User: This site on threonylcarbamoyl-AMP synthase from Gammaproteobacteria combines an exposed strand, greasy side chains and many carboxylates. How does a 92-residue minibinder satisfy all three?
Target: MTVVITPSAPEEYEDISDAIVKGKIIAYPTESVFGIGCDPENEQSINKIIEIKNRGKQKGLIIIADEVKKLSKFIHKDYLDLFIKKSDIESKPTTWIVPSSKHVLNLVQGENSSVALRITQHPIASRICKYSNKAIISTSANISNKTPAKNSNEILMQFGEEIDIIVDGRVGDSIKPTQIVDLITNKVIRES
Starting binder: MKEPVRIRVVFAFRIGGKIPVIFIKNIRASSLEEAEEEVDEFQESLEKKFKKKGKVPKPLGKYLVEFSPKNPKEAFELAKKAMEKLVKKLKK

This is the structural model for those sequences.
């Protein structure tokens, strides 16, 4: 059964955190659209997200956190300092494609053993990470080629009861998705 | 110094004529009467927000659980029991 939580106090964030630890699937607001997420180290939950989004194959999973410290375990050790430096300098919200560590599940890995990472400053998404003391999976909240959801009602309409928890809140002010940049080459894969 | 009244509200609604949904919110008010007013306002906001093609969400029930920040697990267990009662009503 789907539960909608409107977070305003620590108690709601603790409830959301407990659900993530138990492998639940959450929908939550991000910079431009809602994302679907779970614990990035829970393979069963990640498989369920992939099934929900496309009833089959789906790419575009990223790992987000409120701070670099929570992302560091997913980054190949030789590139952690480069990630810190480039993310500190970059003024735009950015999803970085970085060399992955051995801690990144195959379901999350991209081409050439890479992983997509973002530091989020969205007040709700960042608090979810803070209270769970974890990074979380994020992927746009849409089935296949449908428009990503921008509010809790659109989550309910598009996904029905397939989401365990909907974190009710406003998406950020970004009109477009974050840019995607390769950490090593600086190639802009997607412009914002 | 008085502590505020802390209530966890659990609503059950049927959305779009088919989807049963549980809504949970914590309310912090200076009195029980003020908390009940906020519950009513929250319910009205949900009915407006989740209206679809002129169909207002159908309320299936609500439950209020008073809790203390010193015993949040006790309040959580009470809310869980209230949700279980609501789920039983939805299955009937």
């Amino acid at each position: 059964m789907t539960v909608v939580i409107t977070p305003s106090a620590p108690e709601e964030y603790e409830d959301i955190s407990d659900a993530i630890v138990k492998g639940k699937i959450i929908a939550y607001p991000t910079e431009s659209v809602f994302g679907i997420g779970c614990d990035p180290e829970n393979e069963q939950s990640i498989n369920k997200i992939i099934e929900i989004k496309n009833r089959g194959k789906q790419k575009g999973l990223i790992i987000i956190a409120d701070e670099v410290k929570k992302l560091s375990k997913f980054i190949h050790k030789d590139y952690l300092d480069l990630f810190i430096k480039k993310s500190d300098i970059e003024s735009k919200p950015t999803t970085w494609i970085v060399p992955s560590s051995k801690h990144v599940l195959n379901l999350v890995q991209g081409e050439n053993s890479s992983v997509a990472l973002r530091i989020t400053q969205h007040p709700i998404a960042s608090r979810i990470c803070k209270y769970s003391n974890k990074a979380i999976i994020s992927t746009s909240a849409n089935i296949s080629n449908k428009t990503p959801a921008k509010n809790s009602n659109e989550i309910l309409m598009q996904f029905g009861e397939e989401i365990d928890i909907i974190v009710d809140g406003r998406v950020g002010d970004s009109i477009k998705p974050t840019q995607i940049v390769d950490l090593i080459t600086n190639k802009v894969i997607r412009e914002s | 110094m008085k502590e505020p009244v802390r209530i966890r509200v659990v609503f059950a609604f049927r959305i779009g004529g088919k989807i049963p949904v549980i809504f949970i919110k914590n309310i912090r008010a200076s009195s029980l009467e003020e908390a009940e007013e906020e519950v009513d306002e929250f319910q009205e906001s949900l009915e407006k927000k989740f209206k679809k093609k002129g169909k207002v969400p159908k309320p299936l029930g609500k439950y209020l659980v008073e809790f203390s920040p010193k015993n949040p697990k006790e309040a959580f267990e009470l809310a869980k029991k209230a949700m279980e009662k609501l789920v039983k009503k939805l299955k009937k």

Reply: The starting binder pairs its second strand with target Thr2, Val4 and Thr6, lays Phe50 against the helix carrying target Leu156, and offers basic side chains to the acids. All structures and binding outcomes here are computed, not measured. The starting binder is the first reference for comparison.

User: Is binding preserved, improved or reduced following Phe23→His in the binder?

Reply: Greatly reduced, the prediction says. Phe23, on the pairing strand, rests against target Val4, and the mutant has no dependable placement on the target. A smaller, more polar ring probably makes a poor cover for valine.

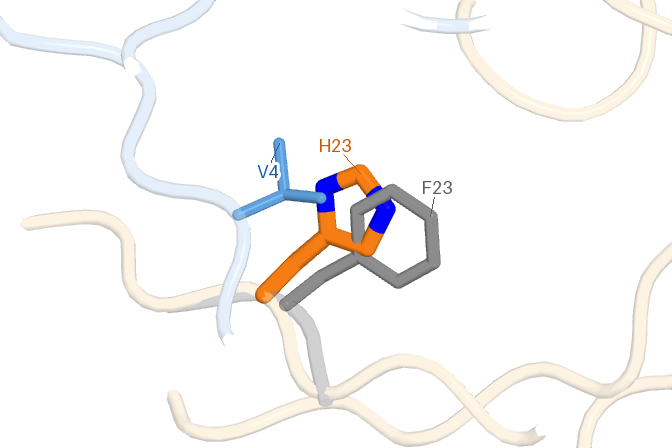
Phe23→His beside target Val4, with the old side chain gray, the new one orange and target residues blue. Dashes in these pictures mark polar contacts in a single prediction; some don't hold up in repeat predictions, and the text doesn't count them.

User: Quick question: does Lys52→Gly make it bind better?

Reply: No, predicted binding stays about the same. This loop lysine leans on target Met157, and glycine gives up that contact, which therefore seems dispensable. The reference keeps Lys52.

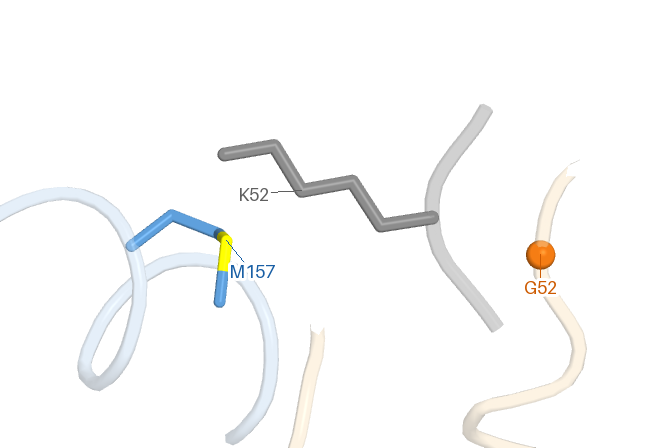
Lys52→Gly near target Met157.

User: What happens to affinity when Ile22→Leu is introduced?

Reply: Predicted affinity rises. Leucine preserves the strand's backbone hydrogen bonds to target Thr2 and Val4 and its contact with Met1, while also reaching target Val3. Branching one carbon farther out may fit this nonpolar surface better. This mutant becomes the reference.

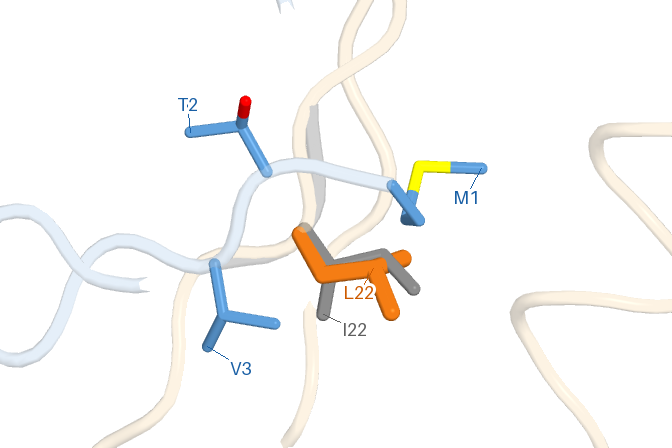
Ile22→Leu with target Met1, Thr2 and Val3.

User: Does Lys55→Tyr/Phe76→Arg improve binding, or is it a liability?

Reply: It's a large predicted liability. Neither original residue holds a steady target contact in the reference. Tyr55, in a loop, now meets target Met157, and Arg76, on the second helix, forms salt bridges with target Glu14 and Asp18. These attractive gains don't explain the decline.

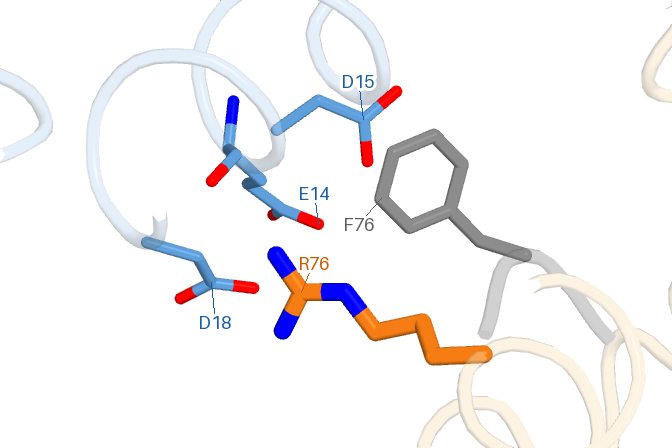
Phe76→Arg with target Glu14, Asp15 and Asp18, the old binder laid onto the new pose.

User: Does Ile19→Pro preserve, improve or reduce binding?

Reply: It reduces modelled binding. Strand residue Ile19 touches target Leu156 and Gly160, whereas proline touches Glu161. Binder Lys18 gains target Met157, but Pro20 and Val21 lose target Glu161 and Val4. Proline's constrained backbone may distort this end of the strand.

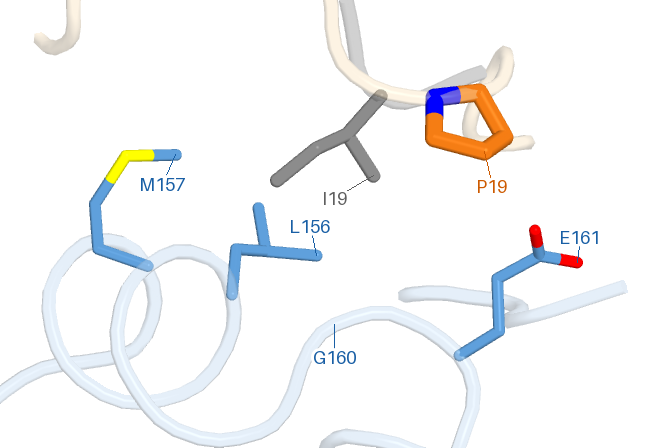
Ile19→Pro among target Leu156, Met157, Gly160 and Glu161.

User: Does Glu84→Trp/Lys91→Asn make it bind better?

Reply: Yes, predicted binding goes up, and both second-helix changes enter the reference. Glu84 has no steady partner, while tryptophan offers target Met1 a broad nonpolar face. Asn91 surrenders the salt bridge to target Glu161, but binder Lys88 takes it over. Lys52 also picks up target Met157, while Leu22 and Val87 lose target Val3 and Met1. Neither change can be credited alone.

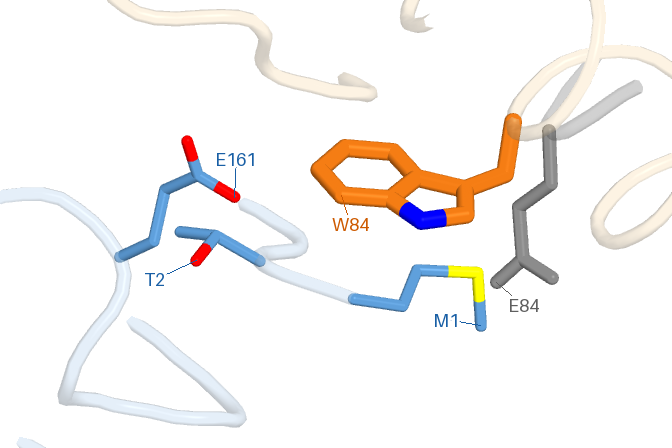
Glu84→Trp with target Met1, Thr2 and Glu161.

User: How does affinity respond to Pro69→Arg?

Reply: Computed affinity falls sharply. Neither residue at this loop position steadily touches the target. Elsewhere, Leu22 regains target Val3 and Lys88 loses its bridge to target Glu161. Proline may hold the loop in a useful shape, though the contacts don't establish that.

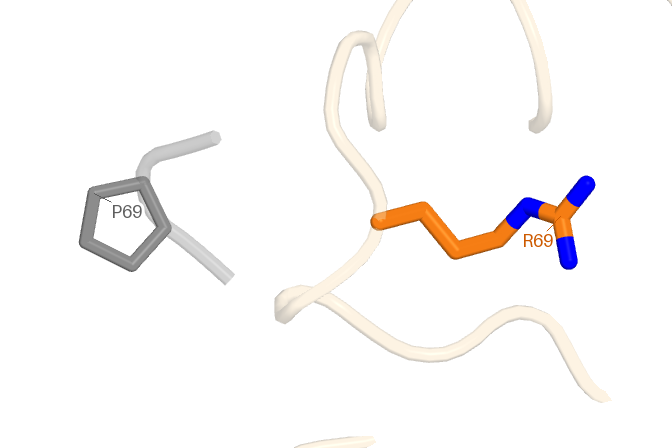
Pro69→Arg, the old binder laid onto the new pose, with no target residue close enough to draw.

User: Is Ile19→Leu/Phe50→Ile an improvement or a liability?

Reply: A severe liability in the prediction, with no reliable bound arrangement. In the reference, both positions touch target Leu156, and Phe50, on the first helix, also covers target Ser152 and Asn153. Greasiness alone seems insufficient here, although either change could be responsible.

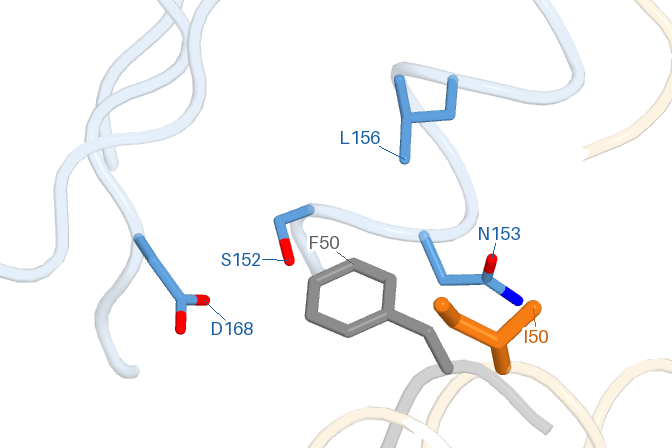
Phe50→Ile with target Ser152, Asn153, Leu156 and Asp168.

User: With Leu22→Tyr/Phe67→Leu, is binding preserved, improved or reduced?

Reply: Heavily reduced, as modelled, and the binder's position becomes uncertain. Leu22 normally sits against target Met1 within the paired strand, and loop residue Phe67 against target Glu11. Tyrosine could crowd the pairing, or the smaller residue at 67 could remove support.

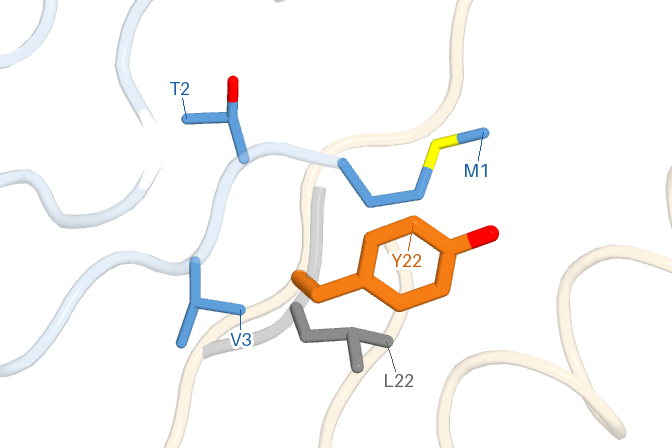
Leu22→Tyr beside target Met1, Thr2 and Val3.

User: Any better binding from Phe67→Met/Trp84→Tyr?

Reply: No, it is expected to bind worse. Met67 lacks phenylalanine's contact with target Glu11. Tyr84 still touches target Met1, now joined by Val87, but the bridge from Lys88 to target Glu161 disappears. Both changes reduce aromatic surface, which may matter at either position.

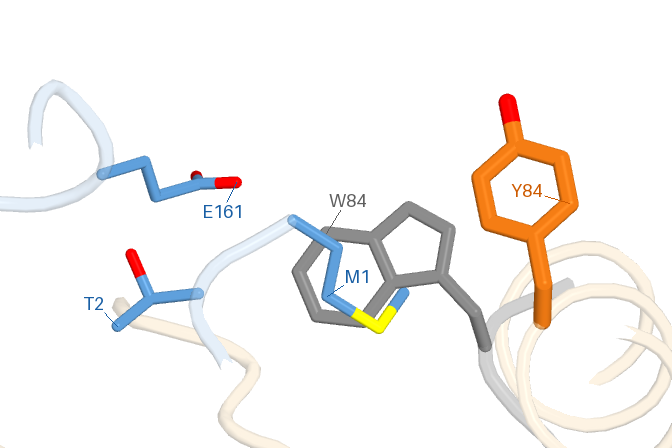
Trp84→Tyr with target Met1, Thr2 and Glu161.

User: What does Pro20→Leu/Val21→Leu do to affinity?

Reply: Predicted affinity drops steeply, and no convincing complex emerges. In the reference strand, Pro20 touches target Glu161, and Val21 nestles against target Val4 and Leu156. Larger side chains may not fit, or the strand may need proline's rigidity.

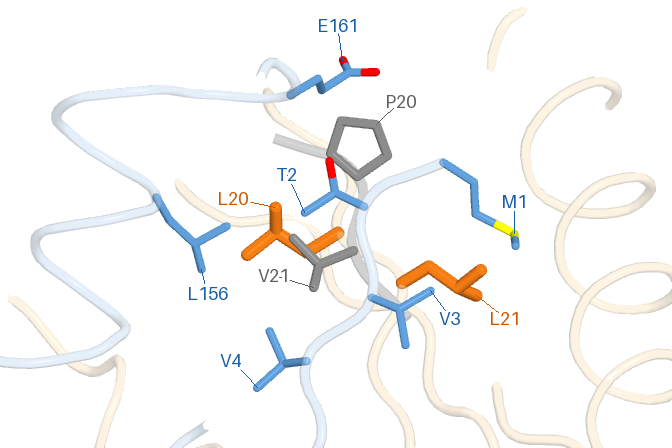
Pro20→Leu/Val21→Leu near target Val4, Leu156 and Glu161, the mutant laid onto the earlier design's pose.

User: Does Phe23→Trp/Ile24→Val help binding or hinder it?

Reply: It hinders predicted binding. Trp23 keeps target Val4, reaches Asp168 and hydrogen-bonds to Thr6. Val24 keeps target Val3 and adds Ile5, plus a backbone bond to Thr6. Despite these and other gains, binder Ile15, Phe50 and Lys52 lose target Leu156, Ser152 and Met157, respectively. Gains along the strand seem to cost grip on that helix.

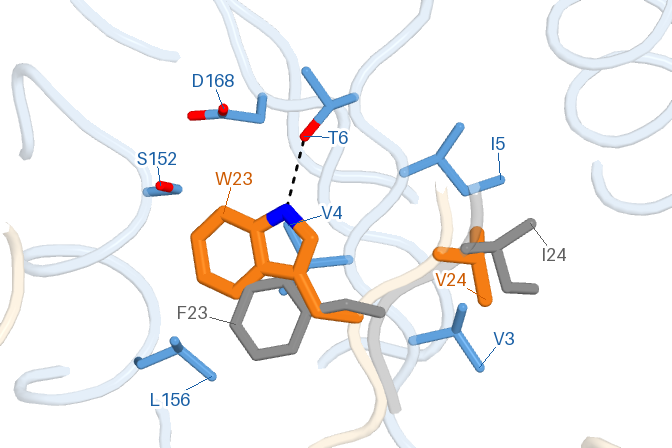
Phe23→Trp/Ile24→Val with target Val3, Val4, Ile5, Thr6 and Asp168.

User: And Phe23→Trp alone: preserved, improved or reduced?

Reply: Strongly reduced in the prediction. Like phenylalanine, tryptophan touches only target Val4. Some contacts appear elsewhere, but Ile15 and Phe50 both leave target Leu156, and Phe50 also leaves Ser152. Val24 apparently softens the damage in the double mutant. Given the histidine result too, position 23 seems to need phenylalanine's size and nonpolar character.

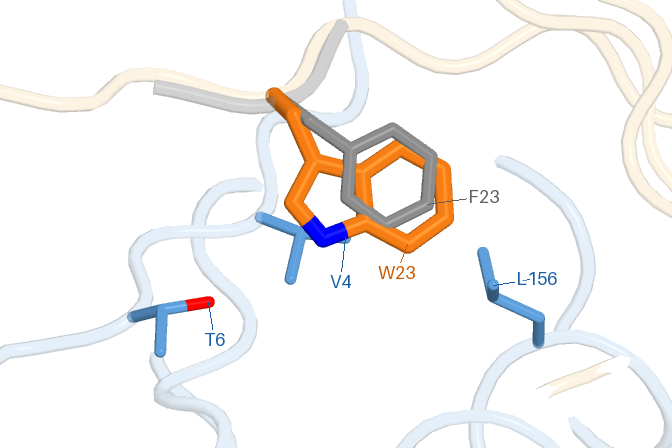
Phe23→Trp with target Val4, Thr6 and Leu156.

User: Does the binder hold on better with Asn26→Arg/Phe42→Gln?

Reply: No, modelled binding is far worse. On the strand, Arg26 trades asparagine's hydrogen bonds to target Glu12 for a salt bridge and touches target Ala9. On the first helix, Gln42 loses phenylalanine's contact with target Thr6. Binder Ile15 and Ile19 also lose target Leu156, and Val21 loses Val4. The new charge pair apparently cannot offset that lost packing.

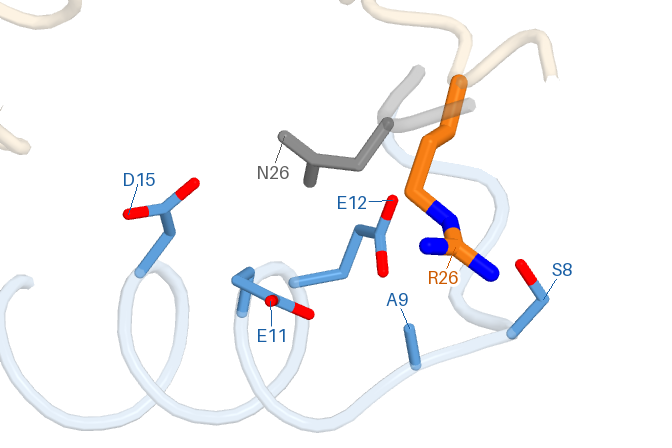
Asn26→Arg among target Ser8, Ala9, Glu11, Glu12 and Asp15.

User: What happens to affinity with Lys49→Tyr?

Reply: Predicted affinity falls. Lys49, on the first helix, forms a salt bridge with target Asp168. Tyrosine instead hydrogen-bonds to target Asn151 and touches Asn153, while nearby packing reshuffles, with Phe50 losing target Ser152. The positive charge probably suits this spot better.

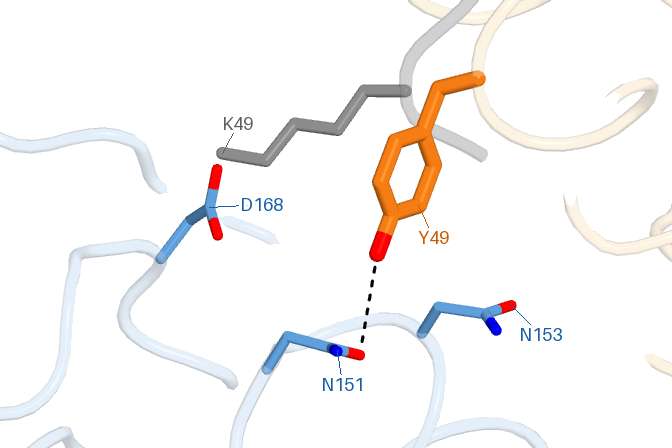
Lys49→Tyr with target Asn151, Asn153 and Asp168.

User: Is Ile19→Phe/Lys73→Ala an asset or a liability?

Reply: A liability, by prediction. Phe19 retains target Leu156 and Gly160 and adds Glu161, but Pro20 and Lys88 lose that glutamate, and Asn26 loses a hydrogen bond to target Glu12. Ala73, on the second helix, only grazes target Asp15 and gives up lysine's bridge to Asp18, which binder Glu77 now approaches. Repulsion between those acids may contribute.

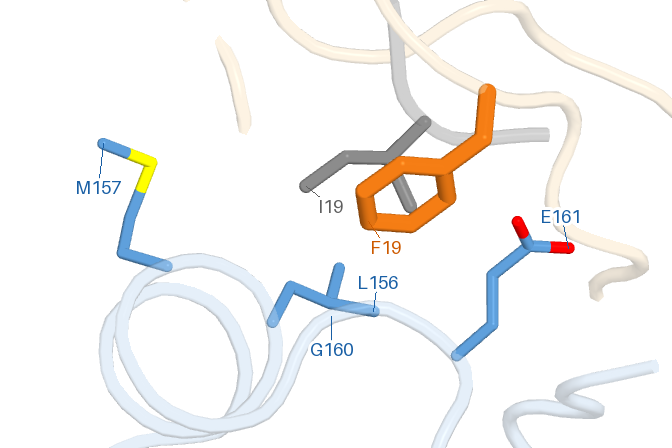
Ile19→Phe with target Leu156, Met157, Gly160 and Glu161.

User: Is binding preserved, improved or reduced after Phe42→Trp/Phe50→Met?

Reply: Computed binding is much reduced. Both first-helix positions lose steady contact: 42 with target Thr6, and 50 with target Ser152, Asn153 and Leu156. Val21 also slips off target Val4. The phenyl rings may supply a shape these replacements lack, though neither position is tested alone.

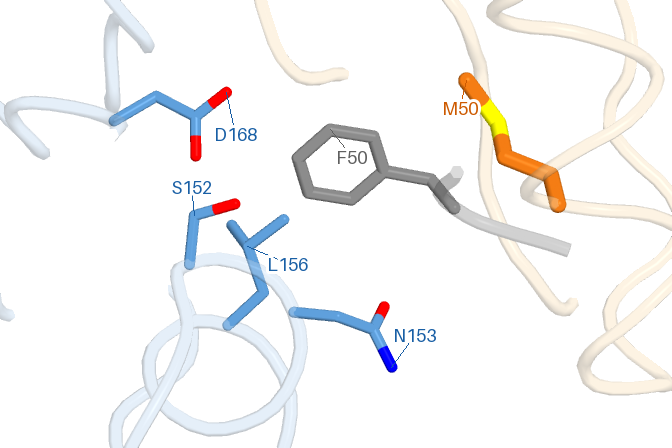
Phe50→Met with target Ser152, Asn153, Leu156 and Asp168.

User: Does Asn26→Ser/Val87→Ala make it bind better?

Reply: Yes, predicted binding goes up, and both changes are kept. Ser26 retains the hydrogen bonds to target Glu12 and adds one involving backbone to target Ser8. Ile24 gains a backbone bond to target Thr6 and Leu22 regains Val3, while Lys52 leaves Met157. Position 87 has no steady target contact either way. Serine may let the strands close more fully, but alanine could contribute indirectly.

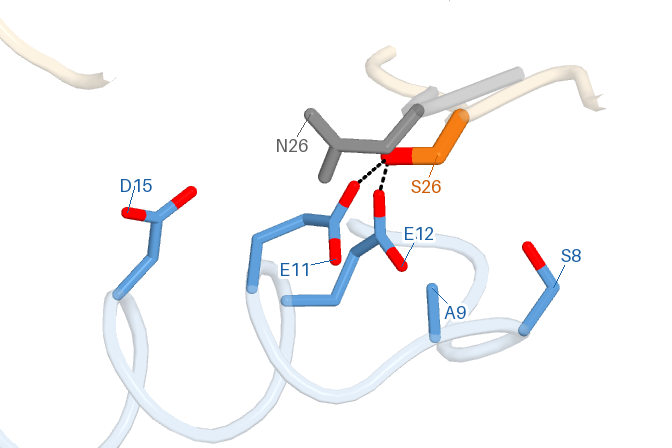
Asn26→Ser among target Ser8, Ala9, Glu11, Glu12 and Asp15.

User: Which design comes out best overall?

Reply: That last mutant, carrying Ile22→Leu/Asn26→Ser/Glu84→Trp/Val87→Ala/Lys91→Asn. Its interface is modelled with confidence, and its predicted binding is far better than the starting binder's.
Final binder: MKEPVRIRVVFAFRIGGKIPVLFIKSIRASSLEEAEEEVDEFQESLEKKFKKKGKVPKPLGKYLVEFSPKNPKEAFELAKKAMWKLAKKLNK

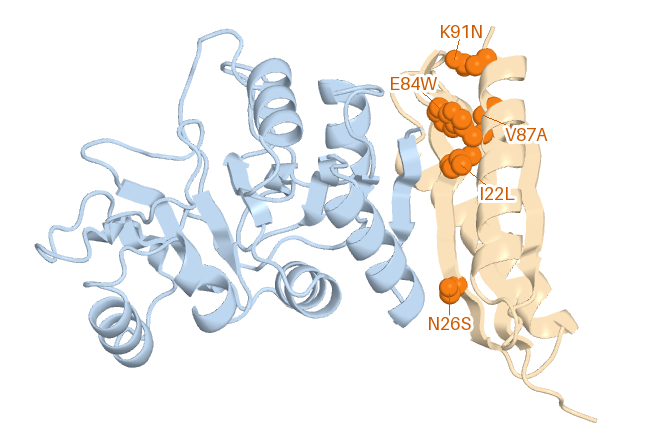
The whole final complex, target pale blue and binder pale orange, with side chains that differ from the start as orange spheres.

User: So what does this target want from a binder?

Reply: The predictions favor a closely paired strand, with binder positions 22 and 24 bonding to the backbone of target Thr2, Val4 and Thr6. Its side chains are nonpolar and closely fitted: Leu22 against target Met1 and Val3, Phe23 against Val4, and Ile19 and Val21 against Leu156. Phe50 also covers target Leu156. With less certainty, because they arrive alongside other changes, the predictions favor small, polar Ser26 beside target Ser8 and Glu12, and Trp84 over target Met1.

Around this core, the best design places positive charges opposite target acids: Arg8 with Glu12 and Asp15, Arg28 with Glu11, Lys49 with Asp168, Lys73 with Asp18, and Lys88 with Glu161. Only Lys49 is tested alone.

The predictions disfavor histidine or tryptophan at binder position 23, proline at 19, tyrosine at 49 and arginine in place of Pro69. Paired changes also suggest caution with Pro20, Val21, Phe42, Phe50 and Phe67. Extra contacts, even salt bridges, tend not to pay when packing against target Val4 and Leu156 is lost.